Biochemist: The target is a metallo-beta-lactamase domain-containing protein.

Its sequence: MKVILIPVTPFQQNCSIVVCETTQRAAVVDPGGDVARIIGEIERLNVSVEKVLLTHGHLDHCGGAKALATHYGVPIEGPHECDAFWIDQLPEQTRRFGFSDAAEAFTPERWLADGDSVRFGDESMEVYHCPGHTPGHVIFFSRAHRVAFVGDVLFAGSIGRTDFPRGNHADLIRAIREKLWPLGDDVTFVPGHGPASTFGEERRTNPHVRDGVPA

The starting minibinder: MKVSDFNIIETLGEDHVEYWLSLKANRDLSPEEQAEAEAELRRFAREVDPERPFRLEPIGNGLFRITFRR

In silico complex, binder last:
């Protein structure tokens, strides 16, 4: 499995091109904007996009999803349906934040729930519902490759904000500790922003969720 | 120790390219294993771009960063 990150939008959100190396088929995780740049890199890689995957319904993660999915004629899967209200507000958010890429509301081909799986080429990823940053936040975990795409649940040295509408700090802490930590200390994760890390490193050092910090 | 023992994440920044390399086995490395890992990852960096200067940074617990300078 090959992972290429493209920081997109003014928020430097890590759009992921995730490639099945045996088939050269790919999924695009959180194409938040800068769709022409994302397409340019997909074409340079010479990979076949099968689907768009979404961790949550915030503009900087899903704002380019409809445009990219339409361009390749592929489905959008995710996030959890509890984020539908965020996706419905995409046109208003685009105008409010002044992004150059127009964001249109959409309905994904498939809402995702805890325990679902997503597939592209020969790759399979497990879906975990990890609410707190948004109520419909999901993460994608490759058990075979020990890699996770966690959006704005967990960052190197930080965690997602929980003060947006329907955010919940206790839910976020519980999701990290009960759903992410059990996946293993060896798991490499791709956050929505900033550098990659491992669950083991964050479990040791993250001031919000390291072992020994009260919830 | 081989580059295939690592998960590799390539970040395409505006003015740099960054590689995050995470050892698939979560364990502390001995000094000898650390030296083997760094030698292998420097070889990987030269294969990626034989002419561009790079910096290799060990982060800890089998996590490494390679940054190509412009």
């Amino acid at each position: 499995m090959k992972v290429i990150l493209i920081p997109v939008t003014p928020f430097q959100q890590n759009c992921s091109i995730v490639v099945c190396e045996t088939t050269q088929r790919a999924a695009v995780v959180d194409p938040g904007g800068d769709v022409a740049r994302i397409i340019g890199e997909i074409e340079r890689l010479n990979v076949s996009v099968e689907k768009v995957l979404l961790t949550h319904g915030h503009l900087d993660h899903c704002g380019g999803a409809k445009a990219l999915a339409t361009h390749y004629g592929v489905p959008i899967e995710g996030p959890h349906e509890c984020d539908a209200f965020w996706i419905d507000q995409l046109p208003e958010q685009t105008r409010r934040f002044g992004f150059s890429d127009a964001a249109e509301a959409f309905t994904p081909e498939r809402w995702l729930a805890d325990g679902d799986s997503v597939r592209f080429g020969d790759e399979s990823m497990e879906v975990y519902h990890c609410p707190g940053h948004t109520p419909g936040h999901v993460i994608f975990f490759s058990r075979a490759h020990r890699v996770a795409f966690v959006g704005d649940v967990l960052f190197a040295g930080s965690i997602g904000r929980t003060d947006f509408p329907r955010g919940n700090h206790a839910d976020l802490i519980r999701a990290i500790r009960e759903k992410l930590w059990p996946l293993g200390d060896d798991v490499t994760f791709v956050p929505g922003h900033g550098p990659a890390s491992t669950f083991g490193e964050e479990r040791r050092t993250n001031p919000h969720v390291r072992d020994g910090v009260p919830a | 120790m081989k580059v295939s023992d690592f998960n590799i994440i390539e970040t395409l920044g505006e003015d740099h390219v960054e590689y995050w390399l995470s050892l698939k086995a979560n364990r502390d490395l001995s000094p000898e294993e650390q030296a083997e890992a760094e030698a292998e990852l420097r070889r990987f960096a030269r294969e990626v771009d034989p002419e561009r200067p790079f910096r290799l940074e060990p982060i800890g617990n089998g996590l490494f960063r390679i940054t190509f300078r412009r």

Every structure and binding verdict here rests on prediction rather than measurement.

The first mutant changes binder isoleucine 9, which touches target Val3, Leu5 and Val190, to valine, and tryptophan 20, against target Pro195 and Ala196, to glutamine. Would that impair recognition?

Structural biologist: No, predicted recognition improves, making this the incumbent. Val9 keeps Val3 and Leu5, while Gln20 hydrogen-bonds to the Ala196 backbone. Binder Glu14 and Arg70 gain salt bridges to target Arg37 and Glu41. The new polar contacts may help, but neither substitution is isolated.

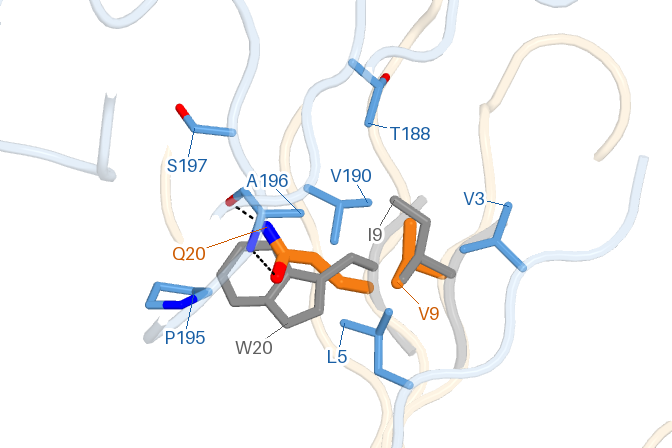
Isoleucine 9 to valine and tryptophan 20 to glutamine near target Leu5 and Ala196, with old side chains gray, new ones orange and target residues blue. Only one of the repeated predictions is pictured each time, with dashes for its possible hydrogen bonds; only those that persist from model to model count as bonds in the text.

Biochemist: Leucine 12 touches target Ile4 and Glu41, and its backbone bonds to Leu5 and Arg37; glycine 60 has no steady partner. Do leucine 12 to proline and glycine 60 to leucine damage binding?

Structural biologist: Yes, predicted binding suffers badly. Leu60 reaches target Glu201, but Pro12 loses both backbone bonds. Proline lacks an amide hydrogen, so it probably disrupts strand pairing.

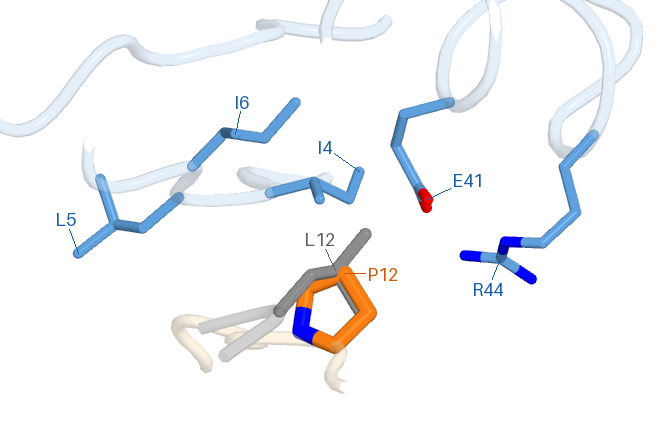
Leucine 12 to proline beside target Ile4, Leu5 and Glu41.

Biochemist: How would you classify leucine 12 to proline with asparagine 26 to alanine? That loop asparagine bonds to the backbone of target Asp185.

Structural biologist: Detrimental to predicted affinity. Pro12 retains only target Ile4, and Ala26 merely grazes Asp185 and Asp186. Both proline mutants lose the same backbone bonds, suggesting a shared cause.

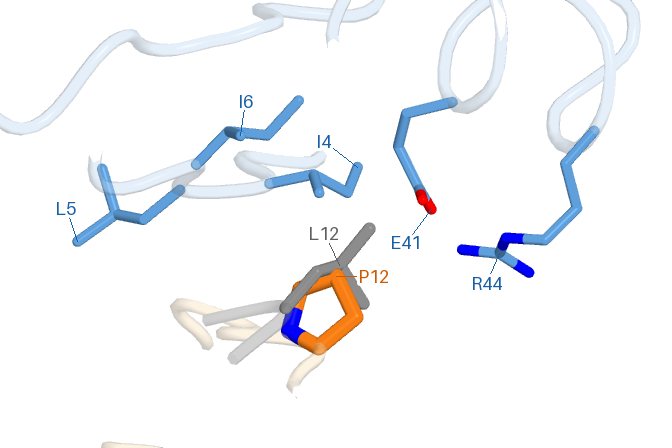
Leucine 12 to proline among target Ile4, Leu5 and Ile6.

Biochemist: Take asparagine 7, hydrogen-bonded to target Thr188, to tyrosine, and threonine 11, against target Leu5 and Pro7, to glutamine. Recognition is impaired: true?

Structural biologist: True, and severely, in the prediction. No reliable binding arrangement emerges, so contacts cannot tell us why.

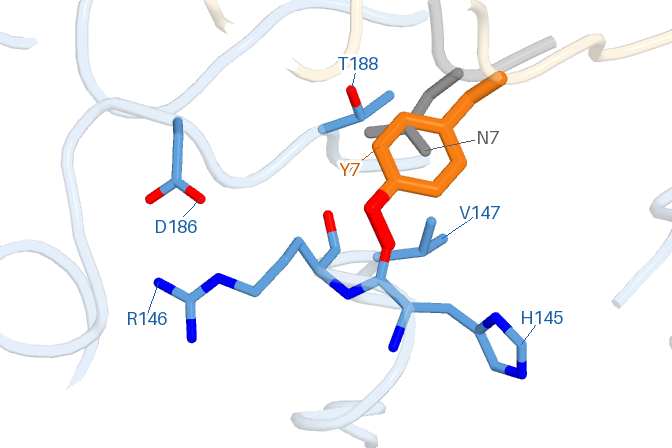
Asparagine 7 to tyrosine near target Val147 and Thr188.

Biochemist: Serine 22 brushes target Thr188 and Thr198, and glycine 60 still lacks a partner. Is binding damaged by serine 22 to leucine plus glycine 60 to alanine?

Structural biologist: It isn't; modelled binding improves, and both substitutions enter the incumbent. Leu22 spreads across target Thr188, Ala196, Ser197 and Thr198, while Ala60 just reaches Glu201. The larger nonpolar side chain at 22 plausibly fills unused space, though alanine may contribute.

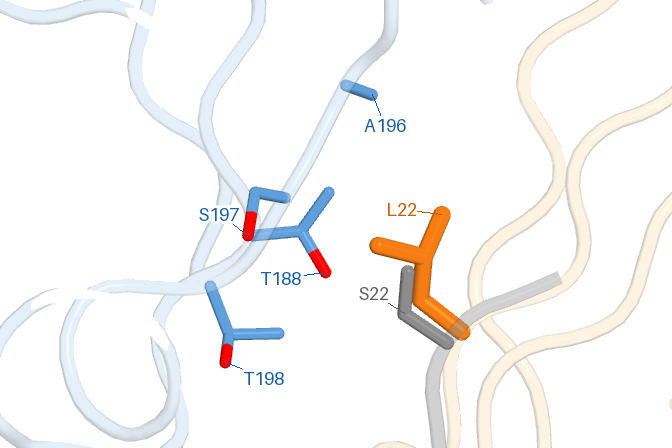
Serine 22 to leucine beside target Thr188, Ala196, Ser197 and Thr198.

Biochemist: Classify leucine 12 to methionine, beside target Ile4 and Glu41, with leucine 22 to glutamate, on that Thr188 patch.

Structural biologist: Strongly detrimental to computed affinity. Met12 preserves leucine's contacts, but Glu22 holds only target Ser197. I suspect the charge is a poor replacement for nonpolar packing.

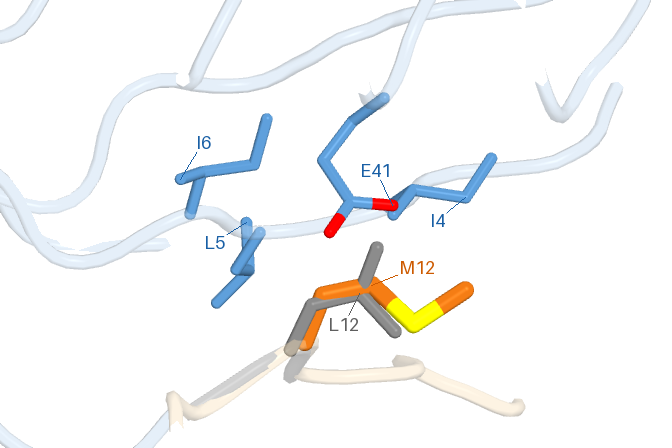
Leucine 12 to methionine near target Ile4 and Glu41.

Biochemist: Would valine 9 to asparagine and leucine 22 to asparagine impair recognition? The old residues rest on target Leu5 and the Thr188 patch, respectively.

Structural biologist: Yes, predicted recognition falls sharply, and the binder cannot be placed with confidence. Swapping two hydrophobic contacts for polar amides may remove too much of the incentive to leave water.

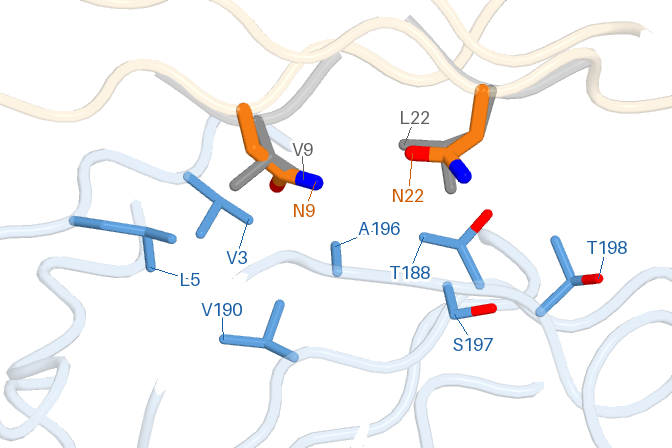
Valine 9 and leucine 22, each to asparagine, near target Leu5 and Thr188.

Biochemist: Isoleucine 8 skims target Val3; glutamine 20 touches target Pro195 and bonds to Ala196. Assess whether isoleucine 8 to valine with glutamine 20 to phenylalanine hurts.

Structural biologist: It does; binding is expected to suffer. Val8 remains peripheral, while Phe20 keeps Pro195 but loses Ala196. Its ring cannot make that hydrogen bond, which likely matters.

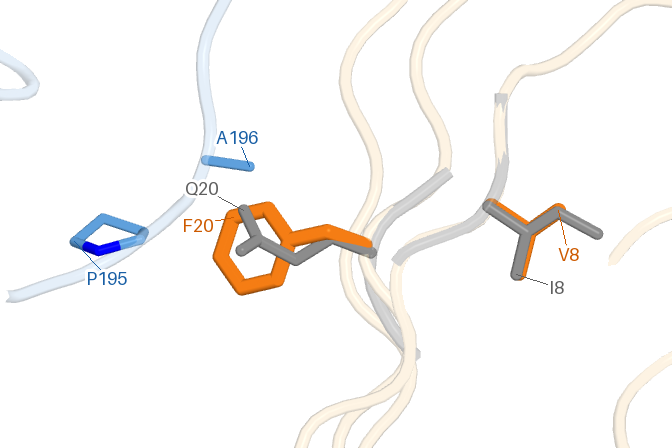
Glutamine 20 to phenylalanine and isoleucine 8 to valine, with target Pro195 and Ala196.

Biochemist: Consider valine 9 to leucine, at target Leu5, and leucine 22 to serine, on the Thr188 patch. Enhancing, neutral or detrimental?

Structural biologist: Detrimental, as modelled. Leu9 trades Leu5 for target Val3 and Val190. Ser22 hydrogen-bonds to Thr188, apparently too little to replace leucine's broad coverage, although either substitution could be responsible.

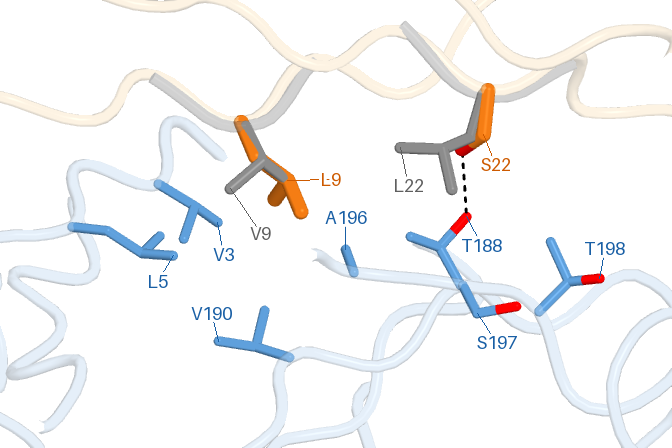
Valine 9 to leucine and leucine 22 to serine near target Val3, Val190 and Thr188.

Biochemist: Glutamate 10 pairs its backbone with target Val3 and Leu5, and threonine 11 touches Leu5 and Pro7. Is it true that glutamate 10 to tyrosine with threonine 11 to phenylalanine impairs recognition?

Structural biologist: Yes, predicted recognition is much poorer. The binder sits differently: Tyr10 pairs with target Met1 and Val3, and Phe11 meets Val3 and Val147. The strand seems to slip out of register, perhaps to accommodate the rings.

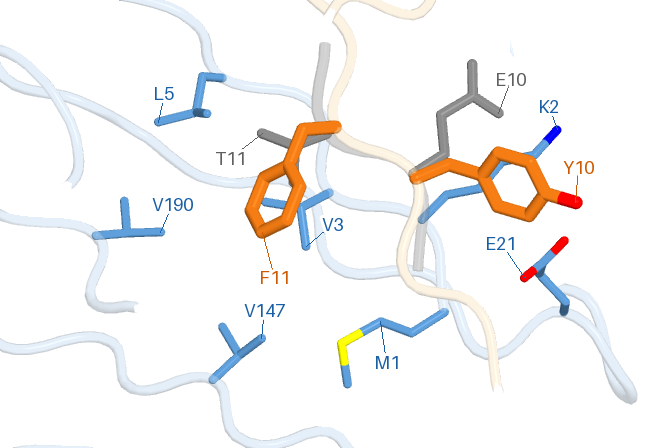
Glutamate 10 to tyrosine and threonine 11 to phenylalanine, overlaid near target Met1, Val3 and Val147.

Biochemist: Does binding suffer from glutamine 20 to tyrosine, at target Pro195 and Ala196, plus lysine 24 to tyrosine, in a loop grazing target Asp186?

Structural biologist: It does, heavily, according to the prediction. With no trustworthy placement the cause is unclear, though glutamine again fares better than an aromatic at 20.

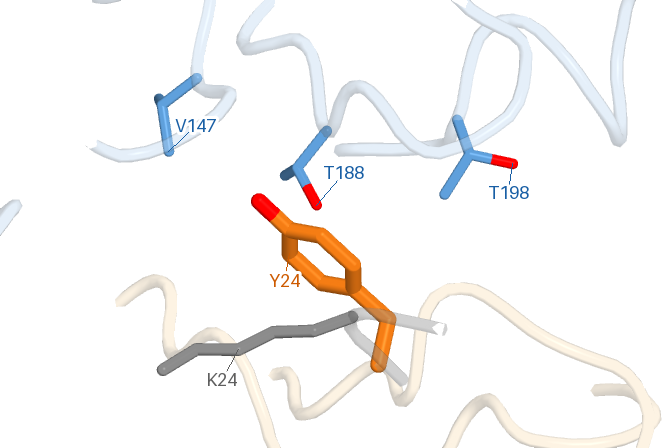
Lysine 24 to tyrosine, overlaid on the earlier pose near target Val147, Thr188 and Thr198.

Biochemist: How do you rate glutamate 10 to isoleucine, where the backbone pairs with target Val3 and Leu5, alongside asparagine 26 to glutamine, against target Asp185 and Asp186?

Structural biologist: Very detrimental to expected affinity, with no dependable pose. Isoleucine usually suits strands and glutamine is a modest change, so I have no clear explanation.

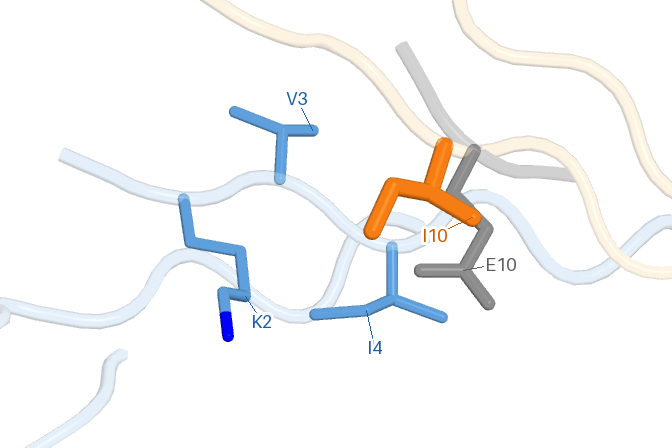
Glutamate 10 to isoleucine beside target Lys2, Val3 and Ile4.

Biochemist: Threonine 11 lies against target Leu5 and Pro7, and glutamate 14 now hardly reaches target Arg37. Threonine 11 to glutamate with glutamate 14 to methionine impairs recognition: true?

Structural biologist: True, the computed loss is large, and the binder's position is uncertain. A charge beside nonpolar Leu5 and Pro7 could be costly, but that is conjecture.

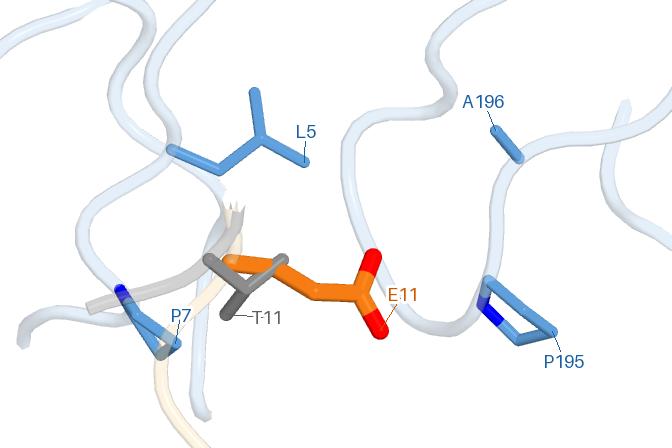
Threonine 11 to glutamate, overlaid on the earlier pose near target Leu5 and Pro7.

Biochemist: Do glycine 13 to arginine, in the loop brushing target Arg37, and leucine 22 to valine, on the Thr188 patch, damage binding?

Structural biologist: They don't; predicted binding is about the same, and the incumbent stays. Val22 keeps only Thr188, and Arg13 skims target Pro7, Gln12 and Arg37. Binder Arg70 regains its bridge to target Glu41 but approaches the like-charged Arg44. A smaller hydrophobic residue seems tolerable at 22, at least in this combination.

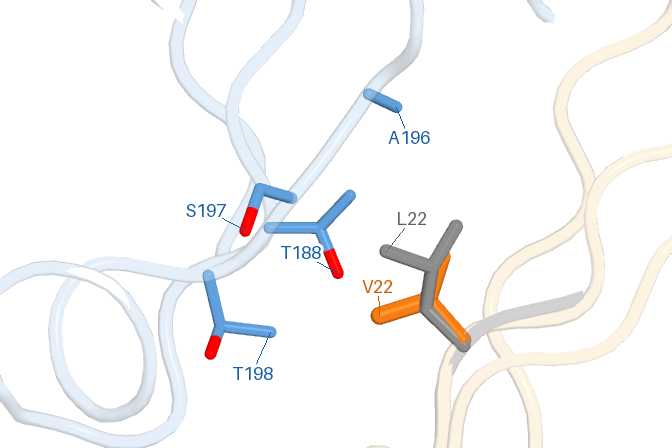
Leucine 22 to valine near target Thr188 and Thr198.

Biochemist: Classify glycine 13 to phenylalanine, again by target Arg37, with leucine 63 to isoleucine, where there is no steady contact.

Structural biologist: Enhancing for predicted affinity, so this becomes the incumbent. Phe13 rests on target Pro7, Ile63 meets target Glu201, and binder Asn26 gains a hydrogen bond to target Arg204. Aromatic rings often pack well against proline, though both substitutions may help.

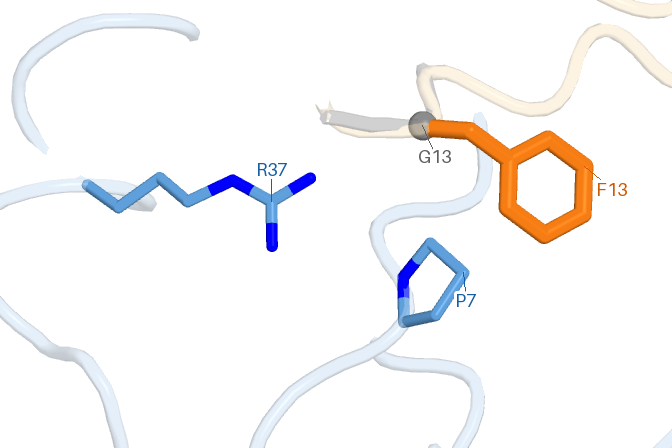
Glycine 13 to phenylalanine beside target Pro7 and Arg37.

Biochemist: Which design is best overall?

Structural biologist: That one, with predicted binding far better than the start. It carries Val9, Phe13, Gln20, Leu22, Ala60 and Ile63.

Its sequence: MKVSDFNIVETLFEDHVEYQLLLKANRDLSPEEQAEAEAELRRFAREVDPERPFRLEPIANGIFRITFRR

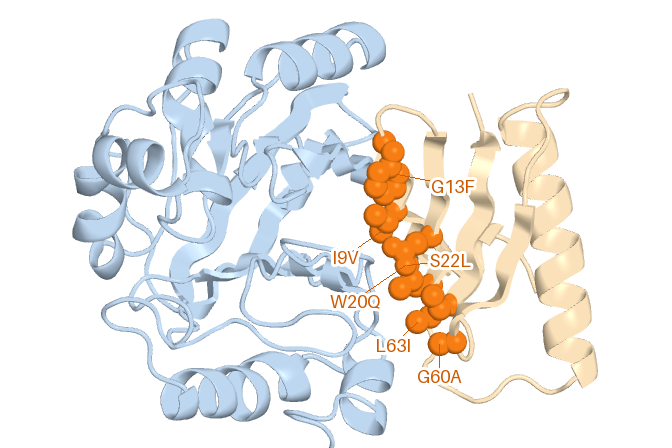
The final complex, with the target pale blue, the binder pale orange and side chains that differ from the start as orange spheres.

Biochemist: What does this target want from a binder?

Structural biologist: The predictions favor a strand paired with target Val3 and Leu5 through the backbones of binder Glu10 and Leu12. Around it, they favor compact Val9 and Thr11 against target Leu5, hydrophobic Leu12 against Ile4, and an aromatic at 13 on Pro7.

On the binder's second strand, they favor glutamine at 20, bonding to the target's Ala196 backbone, and an aliphatic residue such as leucine at 22, over Thr188. At the edges, binder Asn7, Glu14 and Asn26 make polar contacts with target Thr188, Arg37 and Arg204, respectively, while Ala60 and Ile63 meet target Glu201.

They argue against proline at 12, aromatics at 20, polar or charged residues at 22, and bulkier replacements at 11. Since the substitutions all come in pairs, each preference at a single position remains an inference.